The target is a DoxX family membrane protein from Nocardia terpenica, possibly a single domain of it.

Target sequence: MAQRLFGLTLRLFGLGLAGTGAAHFLAPEPFDRLTAVAFPDETRRWTLSNGATELILGLAVASRRTRLVGLAGFLAYAAFLTQRLISTQNSQN

Starting nanobody, numbered sequentially like the target: QVQLQESGGGLVQAGGSLRLSCAASGSTFGIIYMGWYRQAPGKLRELVAAILIAGITYYADSVKGRFTISRDNAKNTVYLQMNSLKAEDTAVYYCNAYDLGNFIVDEYWGQGTQVTVSS

Folding the sequences together gives this model.
């Protein structure tokens, strides 16, 4: 029960992340506003690059064969975004 | 480096069909998105249809049920089958692609192909 529920939860999270990634390409303007907070220069390119990253990582997490690599990649991606946000806010101060 | 070459545009009567093609050359790893946009005179360019990796497709509401996007991975070519054409579909149609570069996505555009639908 718990192992099946945990695996299903990760698959749904992976599919949600992939869907969010795809949405960056289909409707980039709302994402540009969020992206600009951490990436004020070349914002559109970063919106699309972050979308591609989320699409690929989401698909990786959704599959059992690639899940561990996908989760590790997601944590690295989250750390990268956090460092960019901190760096950008510091340069504005 | 990716280059996009469009073909298949032209003049067609309302109710008719056209098939647009966009061939990508130079790609090695990763066109993750190919899309068709259109721009009519005096209007903003709009997304018509797109195909992403894993077979994800998108259609604008104005073309759903009439247009079909597909991709031939062996030829690195995307197709837009346009059926039941209307005068409102008259526009320049542009193919674009997003390719995985070394570290960020690179954007490529075709030169455009004219589609004219007469009444």
């Amino acid at each position: 029960m718990a192992q099946r529920l945990f695996g299903l939860t990760l698959r749904l999270f992976g599919l949600g992340l992939a869907g969010t990634g795809a949405a960056h390409f289909l409707a980039p303007e709302p994402f540009d506003r969020l992206t600009a907070v951490a990436f004020p220069d070349e914002t559109r390119r970063w919106t699309l690059s972050n979308g591609a990253t989320e699409l690929i990582l989401g698909l990786a997490v959704a599959s059992r064969r690639t899940r561990l690599v996908g989760l590790a990649g997601f944590l690295a991606y989250a750390a990268f975004l956090t460092q960019r946000l901190i760096s950008t806010q510091n340069s504005q101060n | 480096q990716v280059q996009l070459q469009e073909s298949g545009g032209g003049l067609v009567q309302a109710g008719g069909s056209l098939r647009l093609s966009c061939a990508a050359s130079g790609s090695t790893f990763g066109i993750i998105y190919m899309g068709w946009y259109r721009q009519a005179p005096g209007k903003l360019r709009e997304l018509v249809a797109a195909i992403l990796i894993a077979g994800i497709t998108y259609y604008a509401d104005s073309v759903k049920g009439r247009f079909t996007i597909s991709r031939d991975n062996a030829k690195n070519t995307v197709y837009l089958q346009m059926n039941s054409l209307k005068a409102e579909d008259t526009a320049v149609y542009y193919c674009n692609a997003y390719d995985l570069g070394n570290f960020i996505v690179d954007e490529y555009w075709g030169q455009g192909t004219q589609v004219t639908v007469s009444s």

Every structure and binding effect described here is predicted by computation, not measured.

What does Y33P do in the binder's CDR1?

Result: Predicted affinity falls sharply. Tyr33 rests against the target's Phe25, whereas the proline variant has no reliable pose. Proline removes the aromatic ring and constrains the backbone, and either change could be responsible.

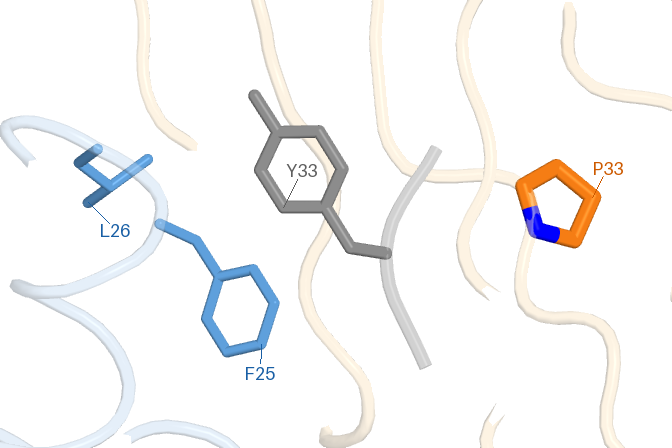
Y33P overlaid on the earlier pose near Phe25 and Leu26, with the old side chain gray, the new one orange and target residues blue. In every panel, a dashed line is a polar contact in that particular model; the text counts only contacts that most of the models share.

How does the binder respond to I104D in CDR3?

Result: The modelled interface deteriorates badly. Ile104 lies against the target's Arg45 and Trp46, and with aspartate the binder cannot be placed confidently. Despite the nearby positive charge, this spot seems to need nonpolar contact.

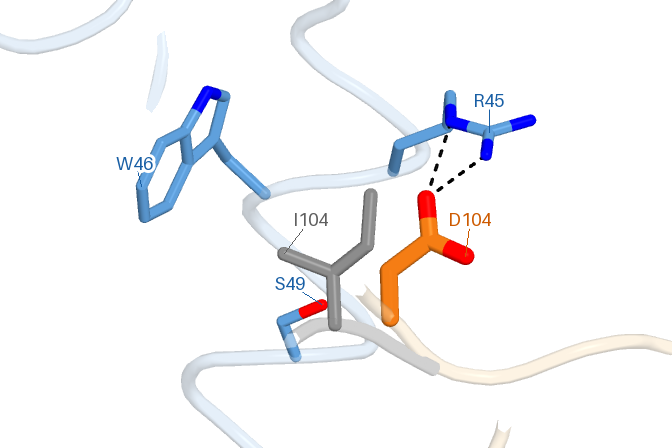
I104D beside the target's Arg45, Trp46 and Ser49.

What happens when CDR3 takes Y98R/D106S?

Result: Predicted binding is greatly reduced, and no dependable pose emerges. Tyr98 sits against the target's Phe25 and Leu48, while Asp106 forms a salt bridge with its Arg45. The pair puts a charge beside hydrophobic residues and removes the bridging carboxylate.

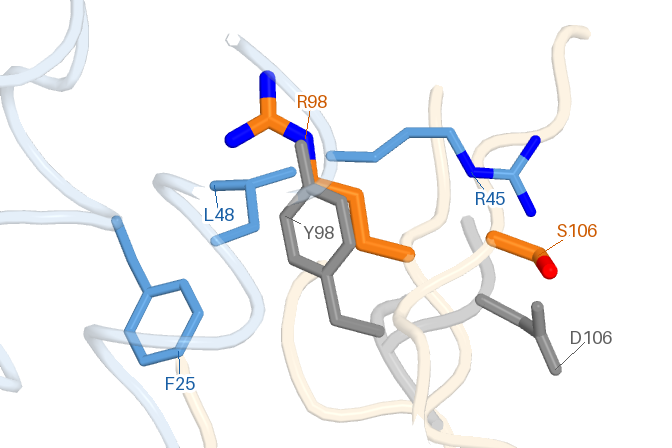
Y98R/D106S with the target's Phe25, Arg45 and Leu48.

And Y98R by itself?

Result: It too is computed to be strongly unfavorable. Even with Asp106 retained, the binder finds no settled position. Arginine is probably a poor substitute for a ring against the target's Phe25 and Leu48.

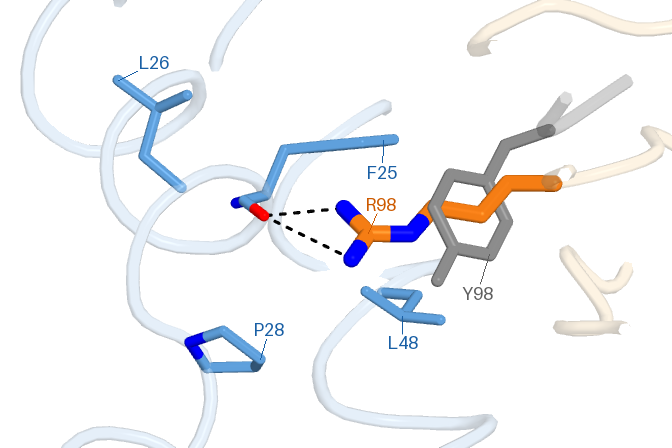
Y98R near the target's Phe25, Leu26, Pro28 and Leu48.

What comes of I56L/V105Q, in CDR2 and CDR3?

Result: Predicted affinity falls steeply, leaving the pose uncertain. The binder's Ile56 only grazes the target's Leu55, but Val105 nestles against Leu48 and Ser49 and hydrogen-bonds to Ser49 through its backbone. The longer, polar glutamine is the likelier culprit, though neither mutation is tested alone.

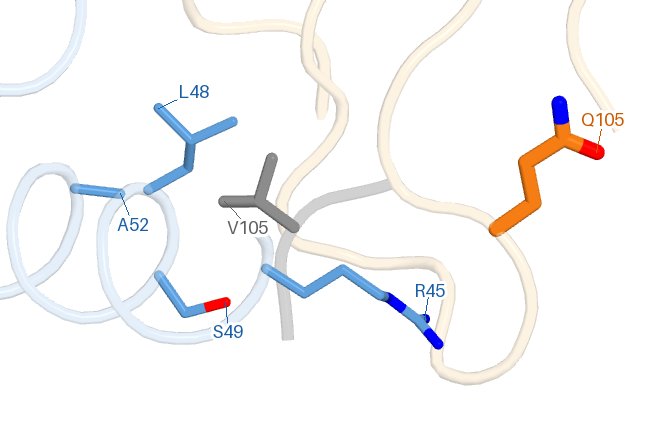
V105Q overlaid on the earlier pose by the target's Arg45, Leu48, Ser49 and Ala52.

What is the effect of I104M?

Result: The modelled interface improves. Methionine keeps isoleucine's contacts with the target's Arg45 and Trp46 and also reaches Ser49. Its flexible, unbranched chain plausibly follows this helical surface more closely. This variant becomes the working design.

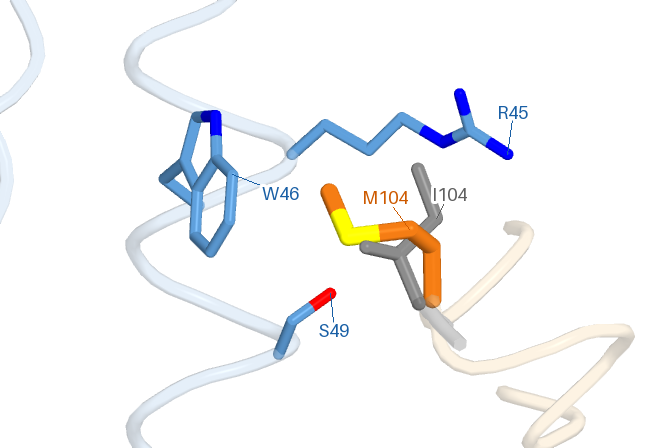
I104M against the target's Arg45, Trp46 and Ser49.

How does Y33L/L100V fare, in CDR1 and CDR3?

Result: Predicted binding is much reduced, with no trustworthy pose. Tyr33 meets the target's Phe25, and Leu100 meets the target's Ile56. Both replacements are hydrophobic but smaller, so either may leave a gap.

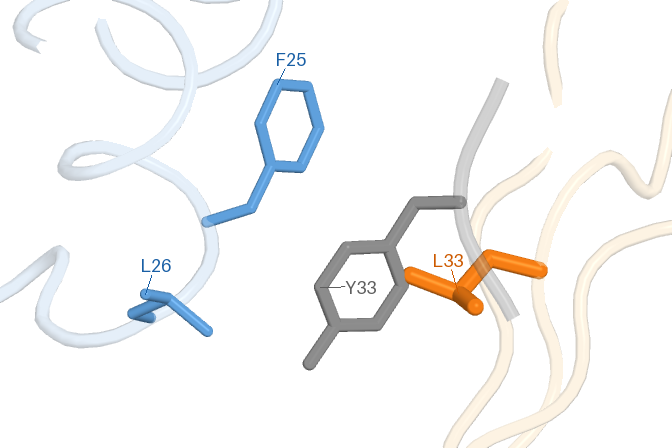
Y33L near the target's Phe25 and Leu26.

What follows from Y58W/Y98I, in CDR2 and CDR3?

Result: Predicted affinity falls a long way. Like the tyrosines they replace, Trp58 touches the target's Leu26 and Ile98 touches Phe25 and Leu48. The binder's Leu52 and Glu107 even gain contacts, with the target's Leu55 and Leu48 respectively. The contacts do not explain this loss.

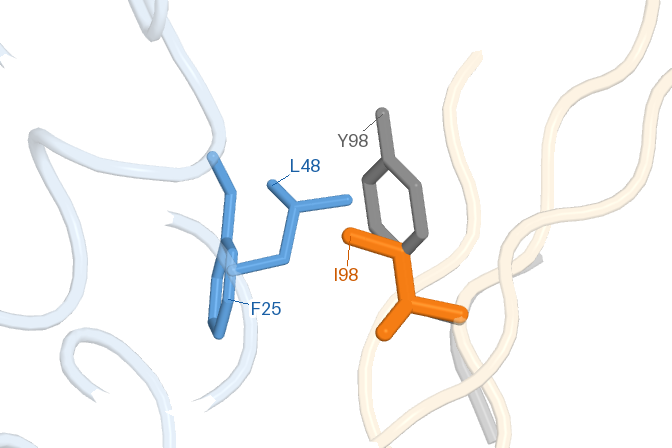
Y98I beside the target's Phe25 and Leu48.

Where does Y33S/Y58F lead?

Result: The pair is computed to be unfavorable. Phe58 still lies on the target's Leu26, but Ser33 gives up Phe25. The binder's Ile32, Leu52 and Ile53 lose the target's Ala52, Ala22 and Leu55 respectively, while Glu107 picks up Arg44 and Leu48. Losing the ring at 33 may let the binder shift.

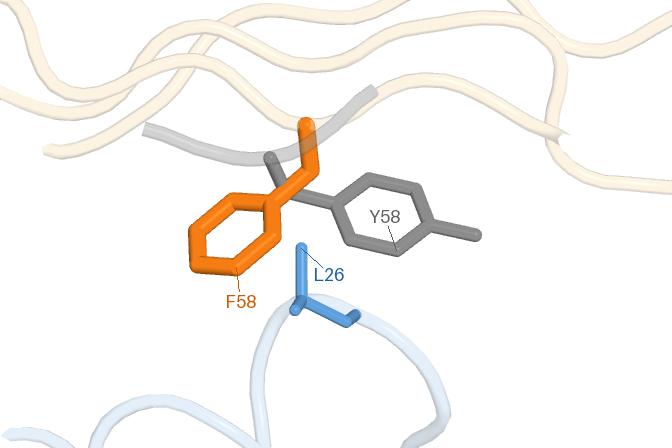
Y58F beside the target's Leu26.

What about the neighboring CDR3 mutations M104Y/V105M?

Result: The modelled interface deteriorates severely, and the binder's placement becomes unreliable. Met104 and Val105 together cover the target's Arg45, Trp46, Leu48 and Ser49. Enlarging both may crowd the loop against the helix.

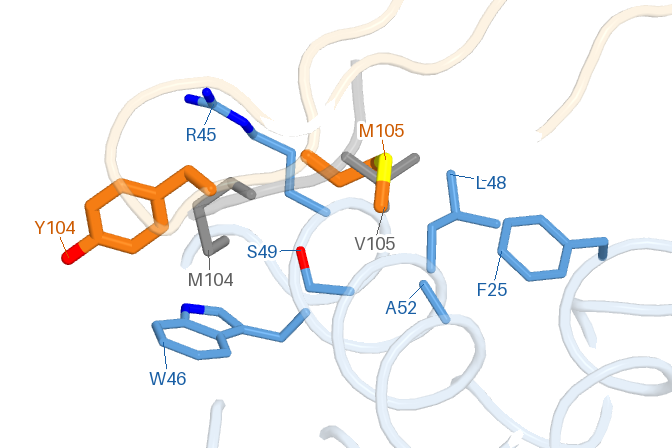
M104Y/V105M among the target's Phe25, Arg45, Trp46, Leu48, Ser49 and Ala52.

What does M104W do on its own?

Result: Predicted affinity falls. Tryptophan holds on to the target's Arg45 and Trp46 but loses the Ser49 contact that methionine makes. A broad, rigid ring apparently fits less well here than a pliable chain.

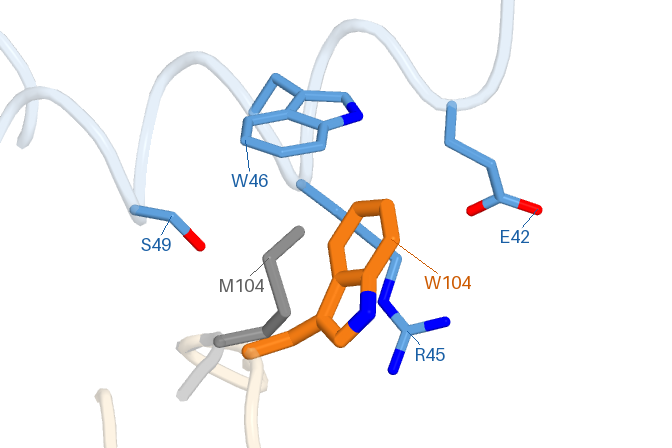
M104W with the target's Glu42, Arg45, Trp46 and Ser49.

How does I32S in CDR1 affect the complex?

Result: Predicted binding is drastically reduced. Ile32 spans the target's Phe25 and Ala52, and the serine variant yields no convincing pose. A small polar side chain presumably cannot cover this hydrophobic patch.

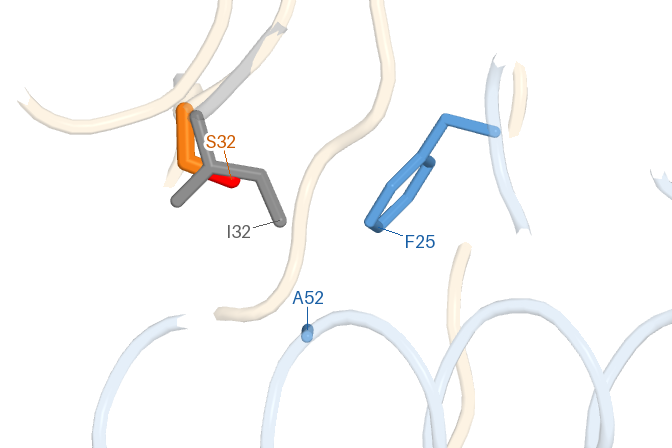
I32S overlaid on the earlier pose near the target's Phe25 and Ala52.

And I32V/F103G, in CDR1 and CDR3?

Result: This step is computed to be favorable. Val32 keeps the target's Phe25 but lets go of Ala52, and neither Phe103 nor Gly103 touches the target consistently. The contacts do not account for the gain, although glycine might ease the shape of CDR3. Both mutations enter the working design.

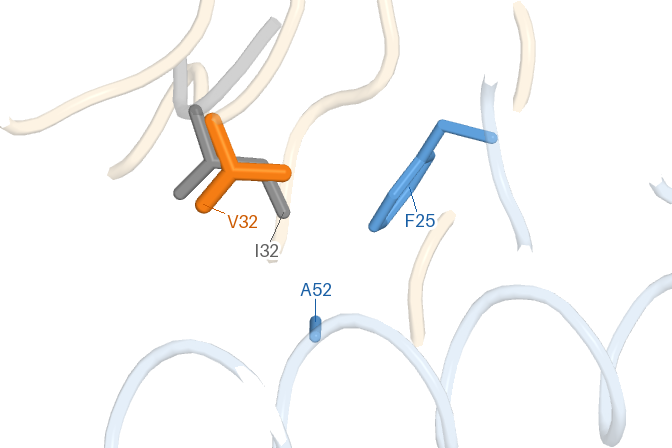
I32V beside the target's Phe25 and Ala52.

What happens with L52S/M104R, in CDR2 and CDR3?

Result: The modelled interface deteriorates greatly, with no clear pose. In the working design, Leu52 lies against the target's Ala22 and Leu55, and Met104 against Arg45, Trp46 and Ser49. Serine sheds hydrophobic surface, and arginine may be repelled by Arg45.

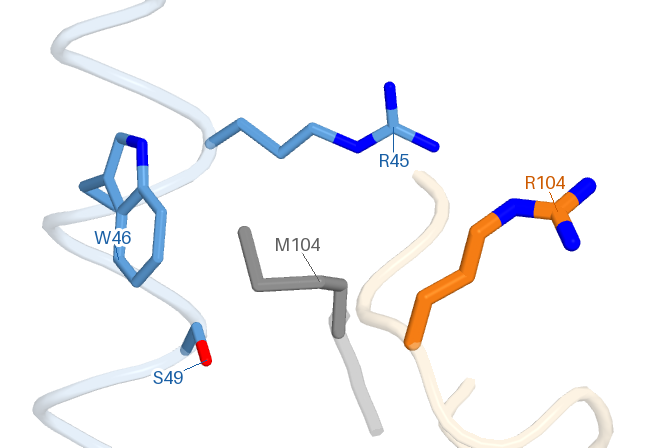
M104R near the target's Arg45, Trp46 and Ser49.

What does V32L/D106F change?

Result: Predicted affinity falls heavily. Leu32 touches the target's Ala52 in place of Phe25, and Phe106 merely brushes Arg45, where aspartate forms a salt bridge. Either loss could matter, and this step cannot separate them.

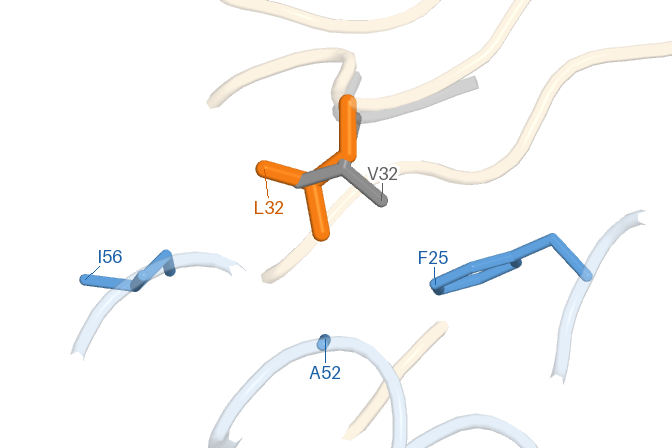
V32L with the target's Phe25, Ala52 and Ile56.

How is Y33D received?

Result: It is computed to be highly unfavorable, and the pose is left in doubt. A short, charged side chain replaces the ring that meets the target's Phe25, which likely costs packing and brings charge to a nonpolar surface.

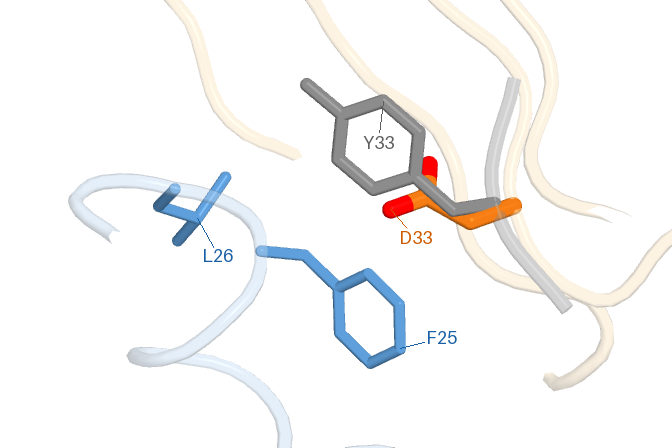
Y33D overlaid on the earlier pose by the target's Phe25 and Leu26.

What is the outcome of L52N/M104K?

Result: Predicted binding is sharply reduced, without a credible pose. Asparagine replaces the leucine facing the target's Ala22 and Leu55, and lysine replaces the methionine beside its Arg45. As with L52S/M104R, lost hydrophobic contact, charge repulsion or both may be at work.

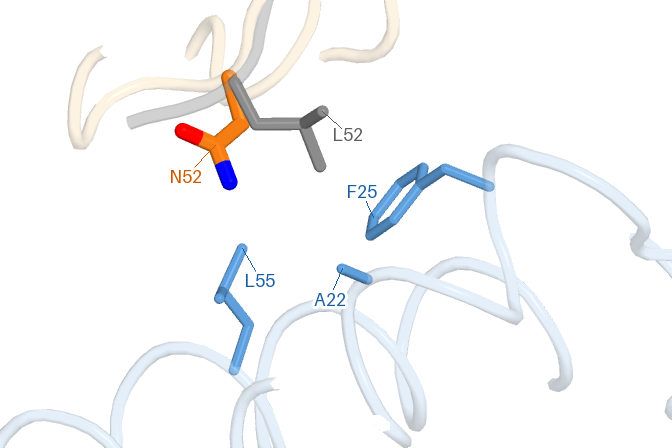
L52N overlaid on the earlier pose near the target's Ala22, Phe25 and Leu55.

How does Y33F/Y58T turn out?

Result: The modelled interface deteriorates markedly. Phe33 keeps the target's Phe25 and adds Leu26, but Thr58 hardly reaches Leu26, and the binder's Ala54 loses the target's Leu59. The missing ring at 58 is a plausible cause, though the hydroxyl of Tyr33 may also count.

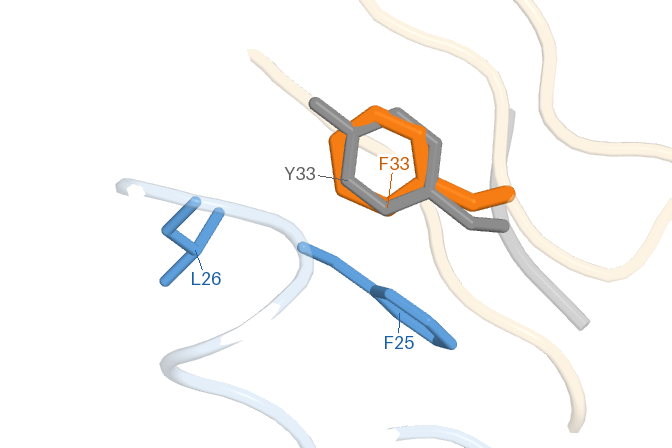
Y33F beside the target's Phe25 and Leu26.

What does M34V/L100F bring, in CDR1 and CDR3?

Result: Predicted affinity rises. Leu100 only skims the target's Ala52 and Ile56 in the working design, whereas Phe100 settles against Ser49, Ala52, Thr53 and Ile56. Val105 also gains a backbone hydrogen bond to the target's Arg45. Neither Met34 nor Val34 makes steady contact, so the larger ring probably drives the gain, although it is never tested alone. Both mutations are kept.

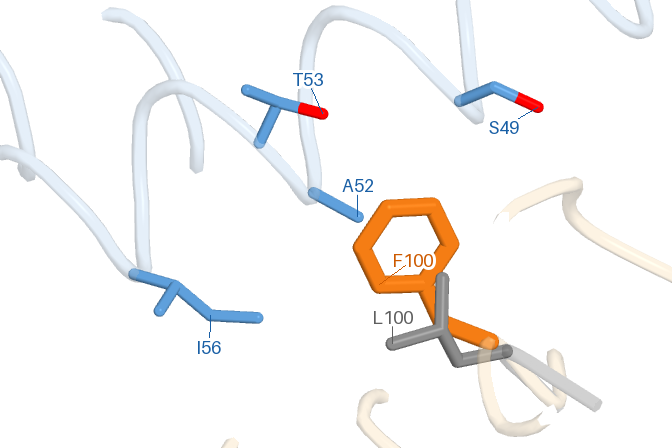
L100F against the target's Ser49, Ala52, Thr53 and Ile56.

The best design overall carries I32V/M34V/L100F/F103G/I104M. Its modelled interface is confident, and its predicted binding is greatly improved over the start.

Final sequence: QVQLQESGGGLVQAGGSLRLSCAASGSTFGIVYVGWYRQAPGKLRELVAAILIAGITYYADSVKGRFTISRDNAKNTVYLQMNSLKAEDTAVYYCNAYDFGNGMVDEYWGQGTQVTVSS

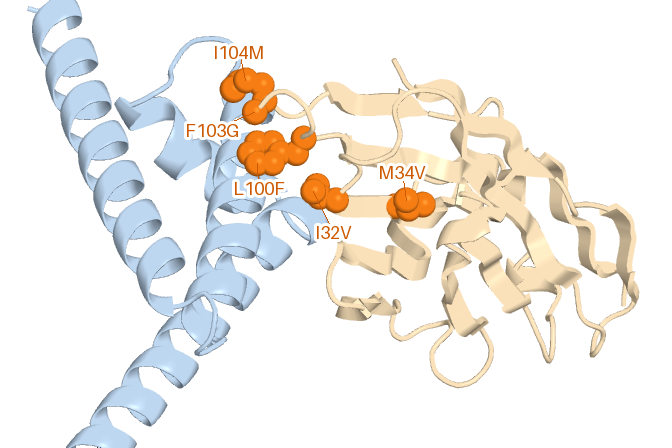
The whole final complex, with the target pale blue, the binder pale orange and side chains that differ from the start as orange spheres.

The predictions favor a mostly hydrophobic binder surface laid across the target's helices. Around the target's Phe25, Leu26 and Leu48, they favor tyrosines at binder positions 33, 58 and 98, with valine or isoleucine at 32. The binder's Leu47 adds contact with Leu26, while Leu52, Ile53 and Ala54 cover the target's Ala22, Phe25, Leu55 and Leu59.

In CDR3, the preferred combination is phenylalanine at 100 against the target's Ser49, Ala52, Thr53 and Ile56, and flexible methionine at 104 against Arg45, Trp46 and Ser49. Compact Val105 supplies packing and backbone hydrogen bonds, and Asp106 pairs with the target's Arg45.

Single mutations argue against serine at 32, proline or aspartate at 33, arginine at 98, and aspartate or tryptophan at 104. With less certainty, because the evidence comes from pairs, the predictions also disfavor polar residues at 52, positive charge at 104, longer side chains at 105 and loss of the salt bridge at 106.